# A helical minibinder against a cyclic nucleotide-binding domain

An isoleucine on one of the target's strands made an unusual meeting point, with a binder leucine, glutamine and phenylalanine all resting against it. The target was a cyclic nucleotide-binding domain-containing protein from Rhodobacterales, and the binder was a helical miniprotein of 77 residues.

Target sequence: MALVQKNINWKPYEVIYSAGEEPNGVYLIKEGTVELYTPEGLKLNEIGESEIFGESSIMLGTKRTVTAKTGKQNVFASFIPKLNFLQLIEKNVALSALIKKTQLRLIDSNNQSQELTNEIEKLASLIENTKSDTKKIDKIIDGIRSKLKSNKYVD

Starting binder: SEVLEKFESFLRSVRRELKEVSEADFEDDDEFLEPALNRQRASATLQFVFFLAENAPEISDEERDSFVRRFDRTVFQ

In silico complex, binder last:
């Protein structure tokens, strides 16, 4: 049983896929960087070696939500076509369960992180509006922002 | 076997990365640790899928099932 996995190279600034396309597969960056853009052209993120992209639309059954484009260097990546990726998961029930488990934990973590951030911003705004002791308020806000920075490093 | 050694090297890399995340300085607030670990676990799981795909010809069905169980134990214990 041959698994179809391919190695792909791009020159700098080449489009890998565009928002709105049907997903063709999953990529693992071996060398270089990839930039992710909204459909409107806003740069969201830059990802590099050992990072994976293109899996979410396959797992969710959606079209691509972002445009992926190589950065200023040549990019070398490993690629698994969509059907082979789904076959690999489908043929192994334990692997499928493992992937589902990671997705559920990631959703929970993202919801918790967003909720915490919103609540902290509400608290900071409330504290400033009550005209409390400025030095004490500043210290509390700095402590909260330190916790937010730690959460952002999770990304 | 050679693929077993590659798998064990991969697992060591995963353990190291999880340890680095768990040792990141969150001071006295461990509430941010679990989101960081879950992001790392998701990344490691997809890397494991690529490991299986890249080495598939050399992995028997029995070895694959063993690798999956060992990966699960390493990442989700």
């Amino acid at each position: 049983m041959a698994l179809v996995q391919k190695n792909i190279n791009w020159k700098p600034y080449e489009v890998i896929y565009s928002a709105g396309e049907e997903p063709n597969g999953v990529y693992l960056i071996k060398e270089g960087t990839v930039e992710l853009y909204t459909p409107e052209g806003l740069k969201l993120n830059e990802i590099g070696e050992s990072e994976i992209f293109g899996e979410s639309s396959i797992m969710l059954g959606t079209k691509r939500t972002v445009t992926a484009k190589t950065g200023k260097q040549n990019v070398f990546a490993s690629f698994i076509p969509k059907l082979n990726f789904l076959q690999l998961i489908e043929k192994n029930v334990a692997l499928s369960a493992l992937i589902k488990k990671t997705q559920l934990r990631l959703i929970d973590s993202n919801n918790q992180s967003q909720e915490l951030t919103n609540e902290i911003e509400k608290l900071a705004s409330l504290i400033e509006n009550t005209k409390s002791d400025t030095k004490k308020i500043d210290k509390i806000i700095d402590g909260i922002r330190s916790k937010l920075k730690s959460n952002k490093y999770v990304d | 076997s050679e693929v077993l050694e590659k798998f064990e090297s991969f697992l060591r890399s995963v353990r190291r990365e999880l340890k680095e995340v768990s040792e990141a300085d969150f001071e006295d607030d461990d509430e941010f640790l679990e989101p960081a670990l879950n992001r790392q676990r998701a990344s490691a799981t997809l890397q494991f899928v690529f490991f299986l795909a890249e080495n598939a010809p050399e992995i028997s069905d029995e070895e694959r099932d063993s690798f999956v169980r060992r990966f699960d134990r390493t990442v989700f214990q």

Nothing here was measured at the bench: the structures came from prediction, and changes in binding were judged by how the modelled interface was rated.

The binder's helix 2 lay across the target's strands and neighboring helices, while its helix 3 met the target between N92 and R105. Each variant carried mutations in the binder and was compared with the incumbent, the best design up to that point.

## Helix 2 and the target's helical flank

The first variant combined P35F and N38D. The binder's P35 had rested on the target's S109, and N38 on its R105. Predicted affinity increased, and this became the incumbent. Neither new side chain held a steady contact, although the binder's R39 now reached the target's K152. Removing a proline may have steadied the helix, and aspartate may suit the nearby arginine, but the contacts did not explain the gain.

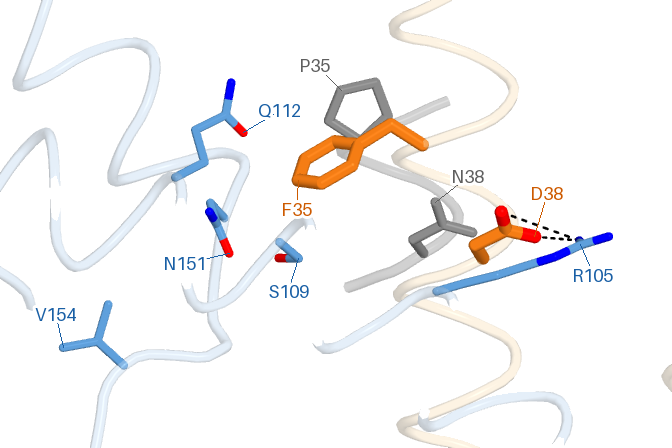
P35F and N38D near the target's R105 and S109, with old side chains in gray, new ones in orange and target residues in blue. Each close-up shows one of several predicted models, with close polar atoms joined by dashes; the description keeps to bonds found in a majority of the models.

Next came F32L, L46P and F76K. F32 had no steady partner, L46 lay against the target's I52, E55 and F85, and F76 touched its L98. The combination was computed to be strongly unfavorable, and no reliable binding pose emerged. Proline in mid-helix is a natural suspect, since it breaks backbone hydrogen bonding, but the mutations were not separated.

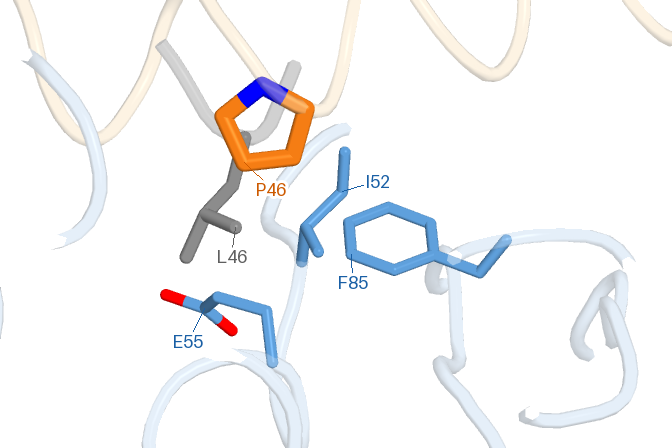
L46P beside the target's I52, E55 and F85.

D38K, R39T and F76Y followed. D38 lacked a steady contact, while R39 leaned on the target's K152 and F76 on its L98. Predicted affinity fell sharply, and the binder could not be placed with confidence. A lysine near the target's R105 may have been repelled, though either companion mutation could have contributed.

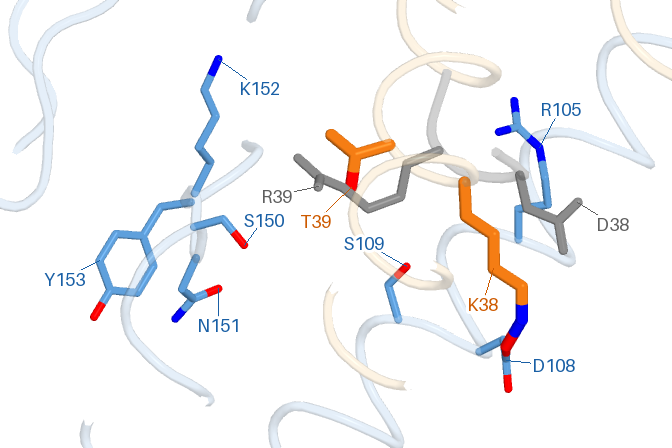
R39T and D38K near the target's R105, S109 and K152.

## The face of the strands

Another variant paired R39Y with E54F. R39 had touched the target's K152, while E54 lay on its Q5, formed a salt bridge with K30 and hydrogen-bonded to S78. This was computed to be very unfavorable, with no dependable pose. Phenylalanine can supply neither polar interaction, which offered a plausible explanation without clearing R39Y.

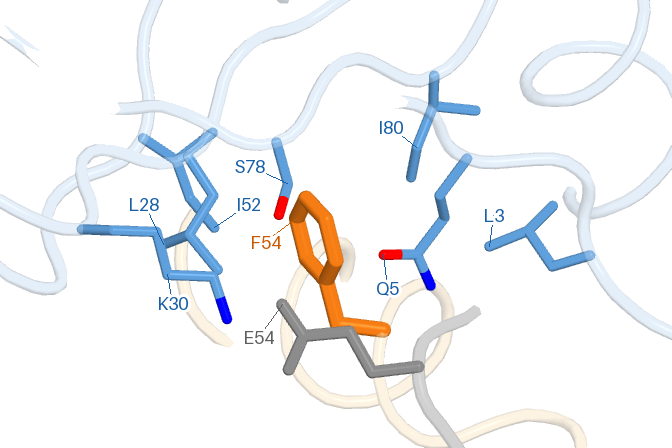
E54F beside the target's Q5, K30 and S78.

F50Y added a single hydroxyl to a ring nestled among the target's V26, Y27, L28, I52, S78, F79 and I80. Predicted affinity dropped steeply, and the model no longer settled on a pose. This largely nonpolar pocket probably had neither room for the hydroxyl nor a partner to compensate for the water it would shed.

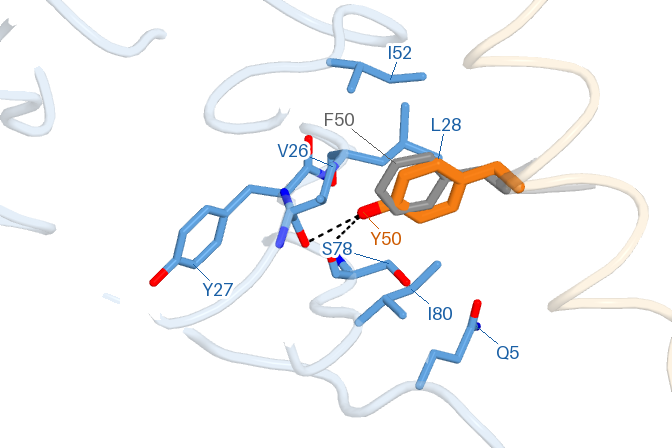
F50Y among the target's V26, Y27, L28, I52, S78 and I80.

Q47R, D72A and F76L arrived together. Q47 had hydrogen-bonded to the backbone of the target's S50 and touched I52; D72 had no steady contact in the incumbent, and F76 lay on the target's L98. The set was computed to be favorable, and all three were carried forward.

R47 kept the contact with I52 but not the hydrogen bond, A72 grazed L98, and L76 reached both L98 and K101. Elsewhere, the binder's A42 gained a backbone hydrogen bond to the target's Q103, and its T45 and L46 gained contacts with L98 and Q103, respectively. Its R39 left the target's K152, and V49 left L88. Helix 2 may have seated better, though no single mutation could take the credit.

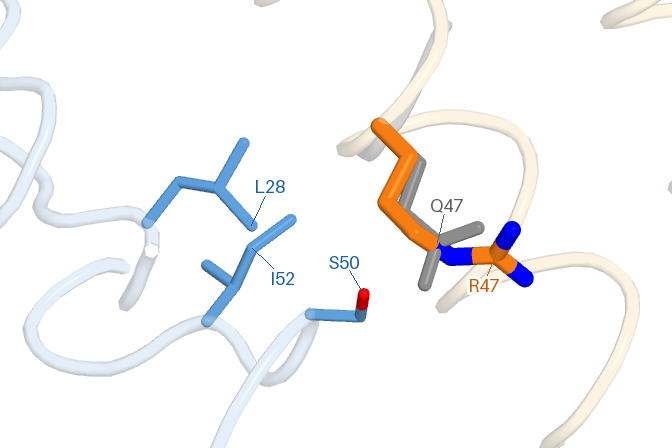
Q47R beside the target's L28, S50 and I52.

## The middle of the interface

T45V exchanged a hydroxyl for a methyl group where the binder rested on the target's L98 and I99. Predicted affinity was essentially unchanged, so threonine stayed. Valine kept those neighbors and added T102, suggesting that the shared size and branched shape mattered more than the hydroxyl.

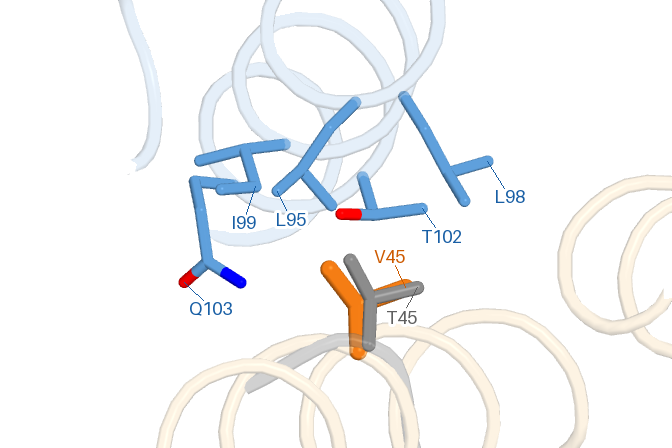
T45V near the target's L98, I99 and T102.

S43R lengthened a side chain that had only brushed the target's I52. The mutation was computed to be neutral and was not kept. Arginine formed a salt bridge with the target's E51, and the binder's R47 hydrogen-bonded to the backbone of the target's S50. However, the binder's A42 and L46 both lost the target's Q103, so gains and losses may have cancelled.

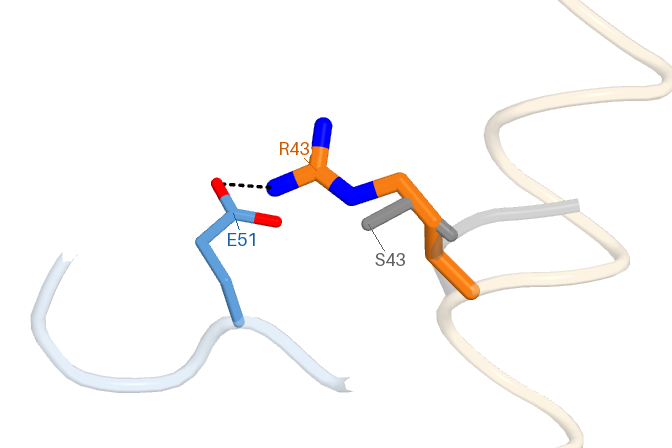
S43R with the target's E51.

F32K, F50L and V75I were then combined. F32 had no steady partner, F50 filled the pocket on the target's strands, and V75 touched its L98. A large decrease in predicted affinity followed, with no credible pose. Leucine may have underfilled the pocket, consistent with a close fit for phenylalanine, but it was not tested alone.

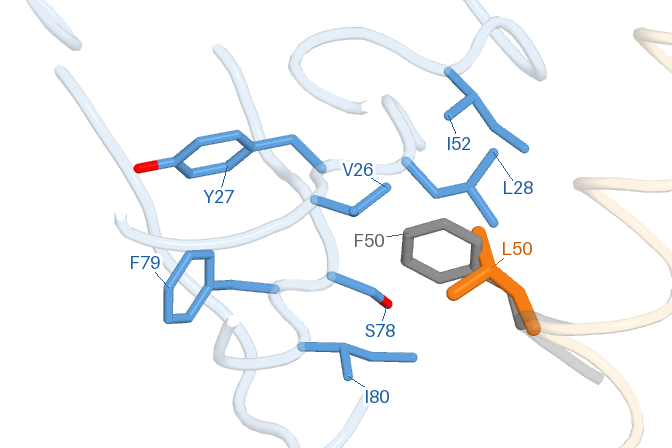
F50L among the target's V26, L28, I52, F79 and I80.

R41F, A72G and V75A altered residues facing a target helix. R41 had grazed the target's T102 and A72 its L98, while V75 sat against L98. Predicted affinity decreased. F41 found L98 and K101, and the binder's V49 regained the target's L88, but A75 lost its contact, and A42 and L46 again let go of the target's Q103. Lost packing and a helix-loosening glycine may have outweighed what the new ring offered.

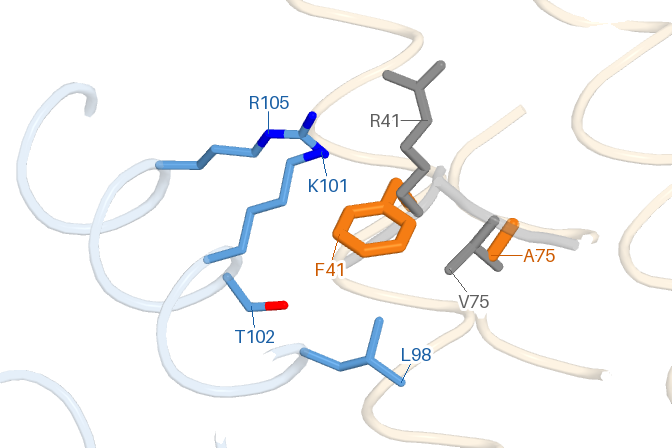
R41F and V75A near the target's L98, K101 and T102.

A53G removed a methyl group that lay against the target's V4 and I80. This was computed to be unfavorable. Glycine only skimmed the target's L3 and Q5, and the binder's E54 lost its hydrogen bond to S78 and its packing on Q5, despite gaining a backbone hydrogen bond to Q5. The methyl probably both filled a small space and kept the helix firm.

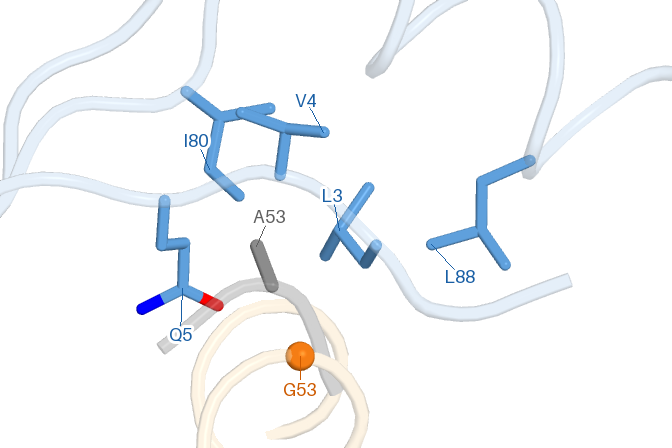
A53G near the target's L3, V4, Q5 and I80.

## The margins of the site

D29S and L52I changed a binder loop residue with no steady contact and a leucine that lightly touched the target's L88 and L95. Predicted affinity hardly moved, and the incumbent stood. Serine also found no partner, and the new isoleucine just reached L88, so both positions appeared peripheral.

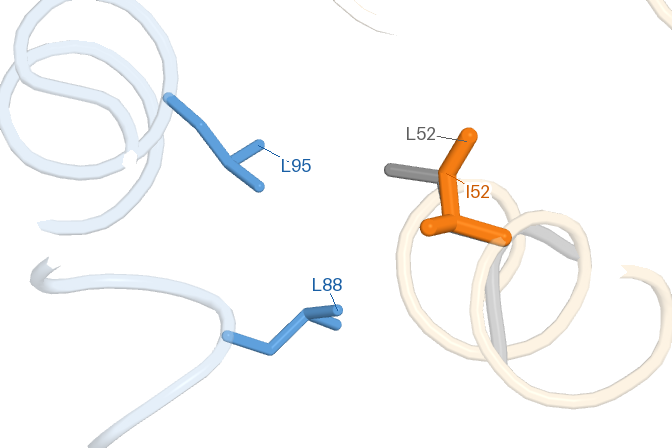
The binder's L52I near the target's L88 and L95.

D38M, S43L and R64E came next. In this incumbent, D38 formed a salt bridge with the target's R105, while S43 brushed its I52 and R64 its M1. The variant was computed to be highly unfavorable and gave no trustworthy pose. Losing the salt bridge was one possible cause, and placing leucine near the target's polar S50 and E51 was another.

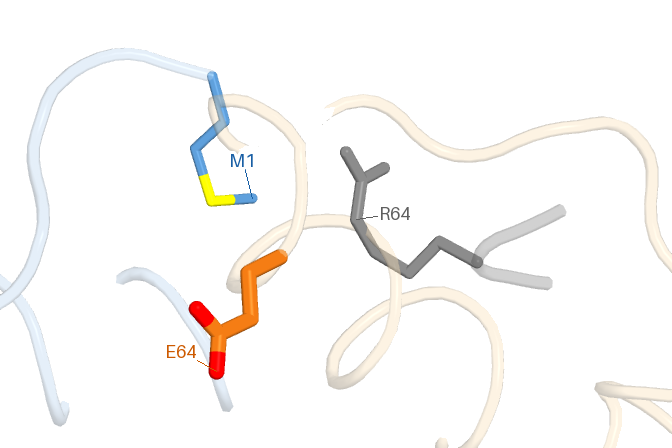
R64E near the target's M1, with the variant laid onto the earlier design's pose.

S43N alone replaced the serine that skimmed the target's I52. Predicted affinity increased, making this the new incumbent. Asparagine hydrogen-bonded to the backbone of the target's S50. Its amide apparently reached a partner that serine could not, without the losses at Q103 that had accompanied arginine.

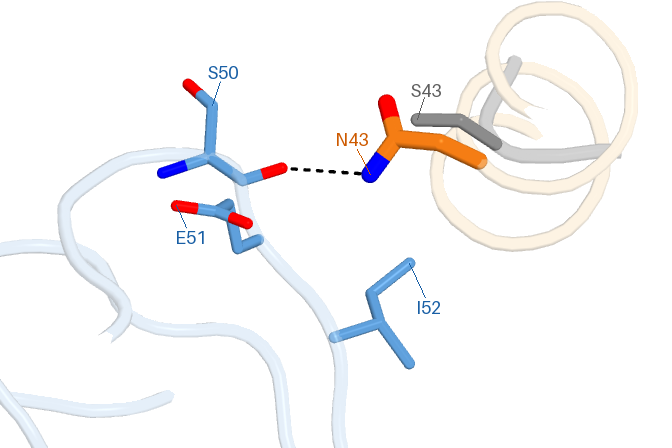
S43N beside the target's S50, E51 and I52.

N43V and D65K replaced residues that hydrogen-bonded to the target's S50 backbone and N92, respectively. Predicted affinity decreased greatly. Neither replacement held a steady contact, and the pose shifted: the binder's F35 moved from the target's L106 and S109 to R105, and D38 swapped R105 for K101 and L98. The lost hydrogen bonds had probably helped hold the binder in register, though their shares could not be separated.

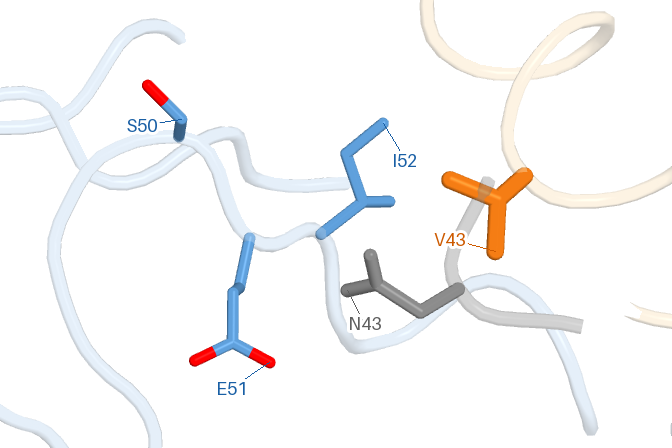
N43V beside the target's S50, E51 and I52.

## Packing and polar contacts along both helices

R39I shortened a side chain that now lay on the target's L106. It was computed to be strongly unfavorable. The binder moved, bringing I39 to the target's I144 and F35 to L148, while A42 lost both L106 and its hydrogen bond to Q103. Arginine's long, flexible chain may fit here better than a stiff branched one, and the earlier variants carrying threonine or tyrosine were consistent with that preference.

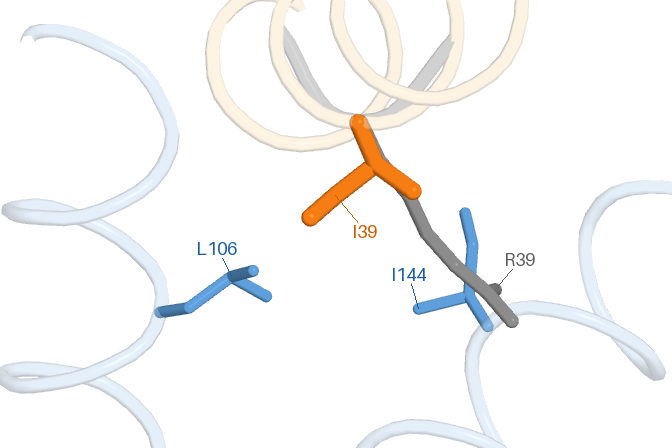
R39I with the target's L106 and I144, the old binder laid onto the new pose.

T45L enlarged the residue lying on the target's L98 and I99. Predicted affinity fell a long way. Leucine touched the same residues, but the binder's N43 lost its hydrogen bond to the target's S50. Since valine had been tolerated, the longer side chain probably pushed the helix out of its seat.

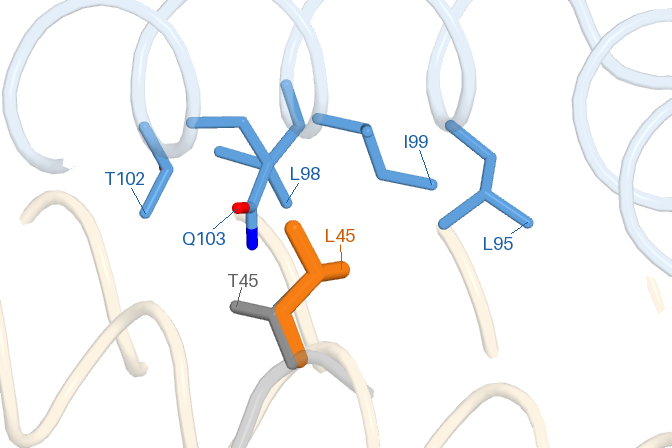
T45L near the target's L98, I99 and T102.

R12A and D65N changed a helix 1 residue with no steady contact and the aspartate bonded to the target's N92. The pair was computed to make little difference and was not adopted. N65 preserved the hydrogen bond, although the binder's A42 slipped off the target's L106. Position 65 seemed to need a short hydrogen-bonding group more than a negative charge.

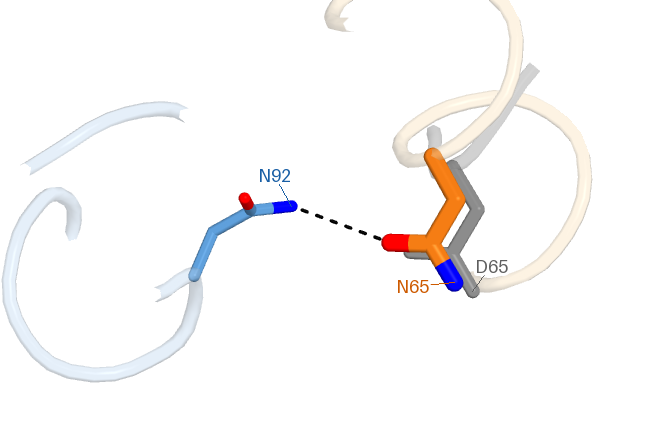
D65N beside the target's N92.

A53E and E54V altered neighbors on helix 2. A53 had sat against the target's Q5 and I80, while E54 engaged its Q5, K30 and S78. Predicted affinity decreased sharply, and no convincing pose remained. Glutamate may have crowded alanine's small space, while valine, like phenylalanine before it, could not keep the polar interactions at position 54.

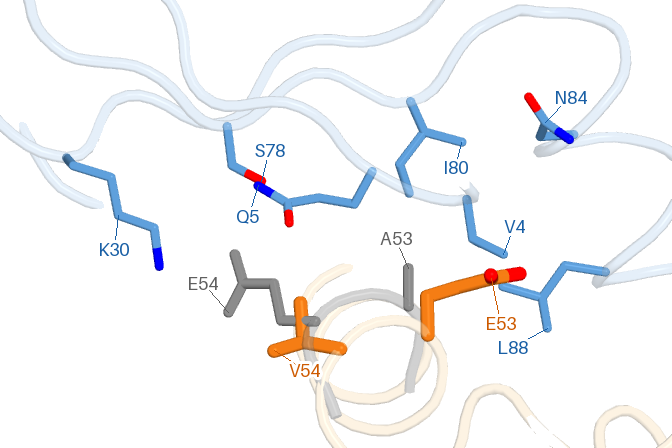
A53E and E54V near the target's Q5, K30, S78 and I80, with the variant laid onto the earlier design's pose.

## The whole interface

The best design carried P35F, N38D, S43N, Q47R, D72A and F76L. Its predicted affinity was far higher than that of the starting binder, and its interface was modelled with confidence.

Final binder: SEVLEKFESFLRSVRRELKEVSEADFEDDDEFLEFALDRQRANATLRFVFFLAENAPEISDEERDSFVRRFARTVLQ

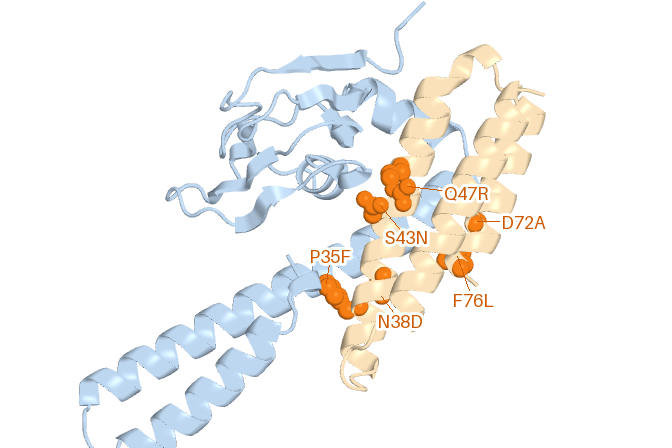
The final complex, with the target in pale blue, the binder in pale orange and side chains that differ from the start as orange spheres.

The predictions favored a closely fitted core on the binder's helix 2: phenylalanine at 50 in the strand pocket, alanine at 53 against the target's I80, and threonine or valine at 45 against its L98 and I99. The binder's L46, F48 and V49 completed this nonpolar face, with V68, F71 and L76 covering the target's L95 and L98 from helix 3, although none was tested alone.

Around the core, they favored a long arginine at 39 beside the target's L106, asparagine at 43 for its S50 backbone, and aspartate or asparagine at 65 for its N92. Acidic residues at 38 and 54, facing the target's R105 and K30, were also preferred, on evidence from combined mutations.

They argued against a hydroxyl on the ring at 50, leucine at 45, glycine at 53, isoleucine at 39 and, less certainly, proline within the core. Above all, the predictions favored side chains that fitted without disturbing their neighbors, since a new contact brought no gain when others were lost in making it.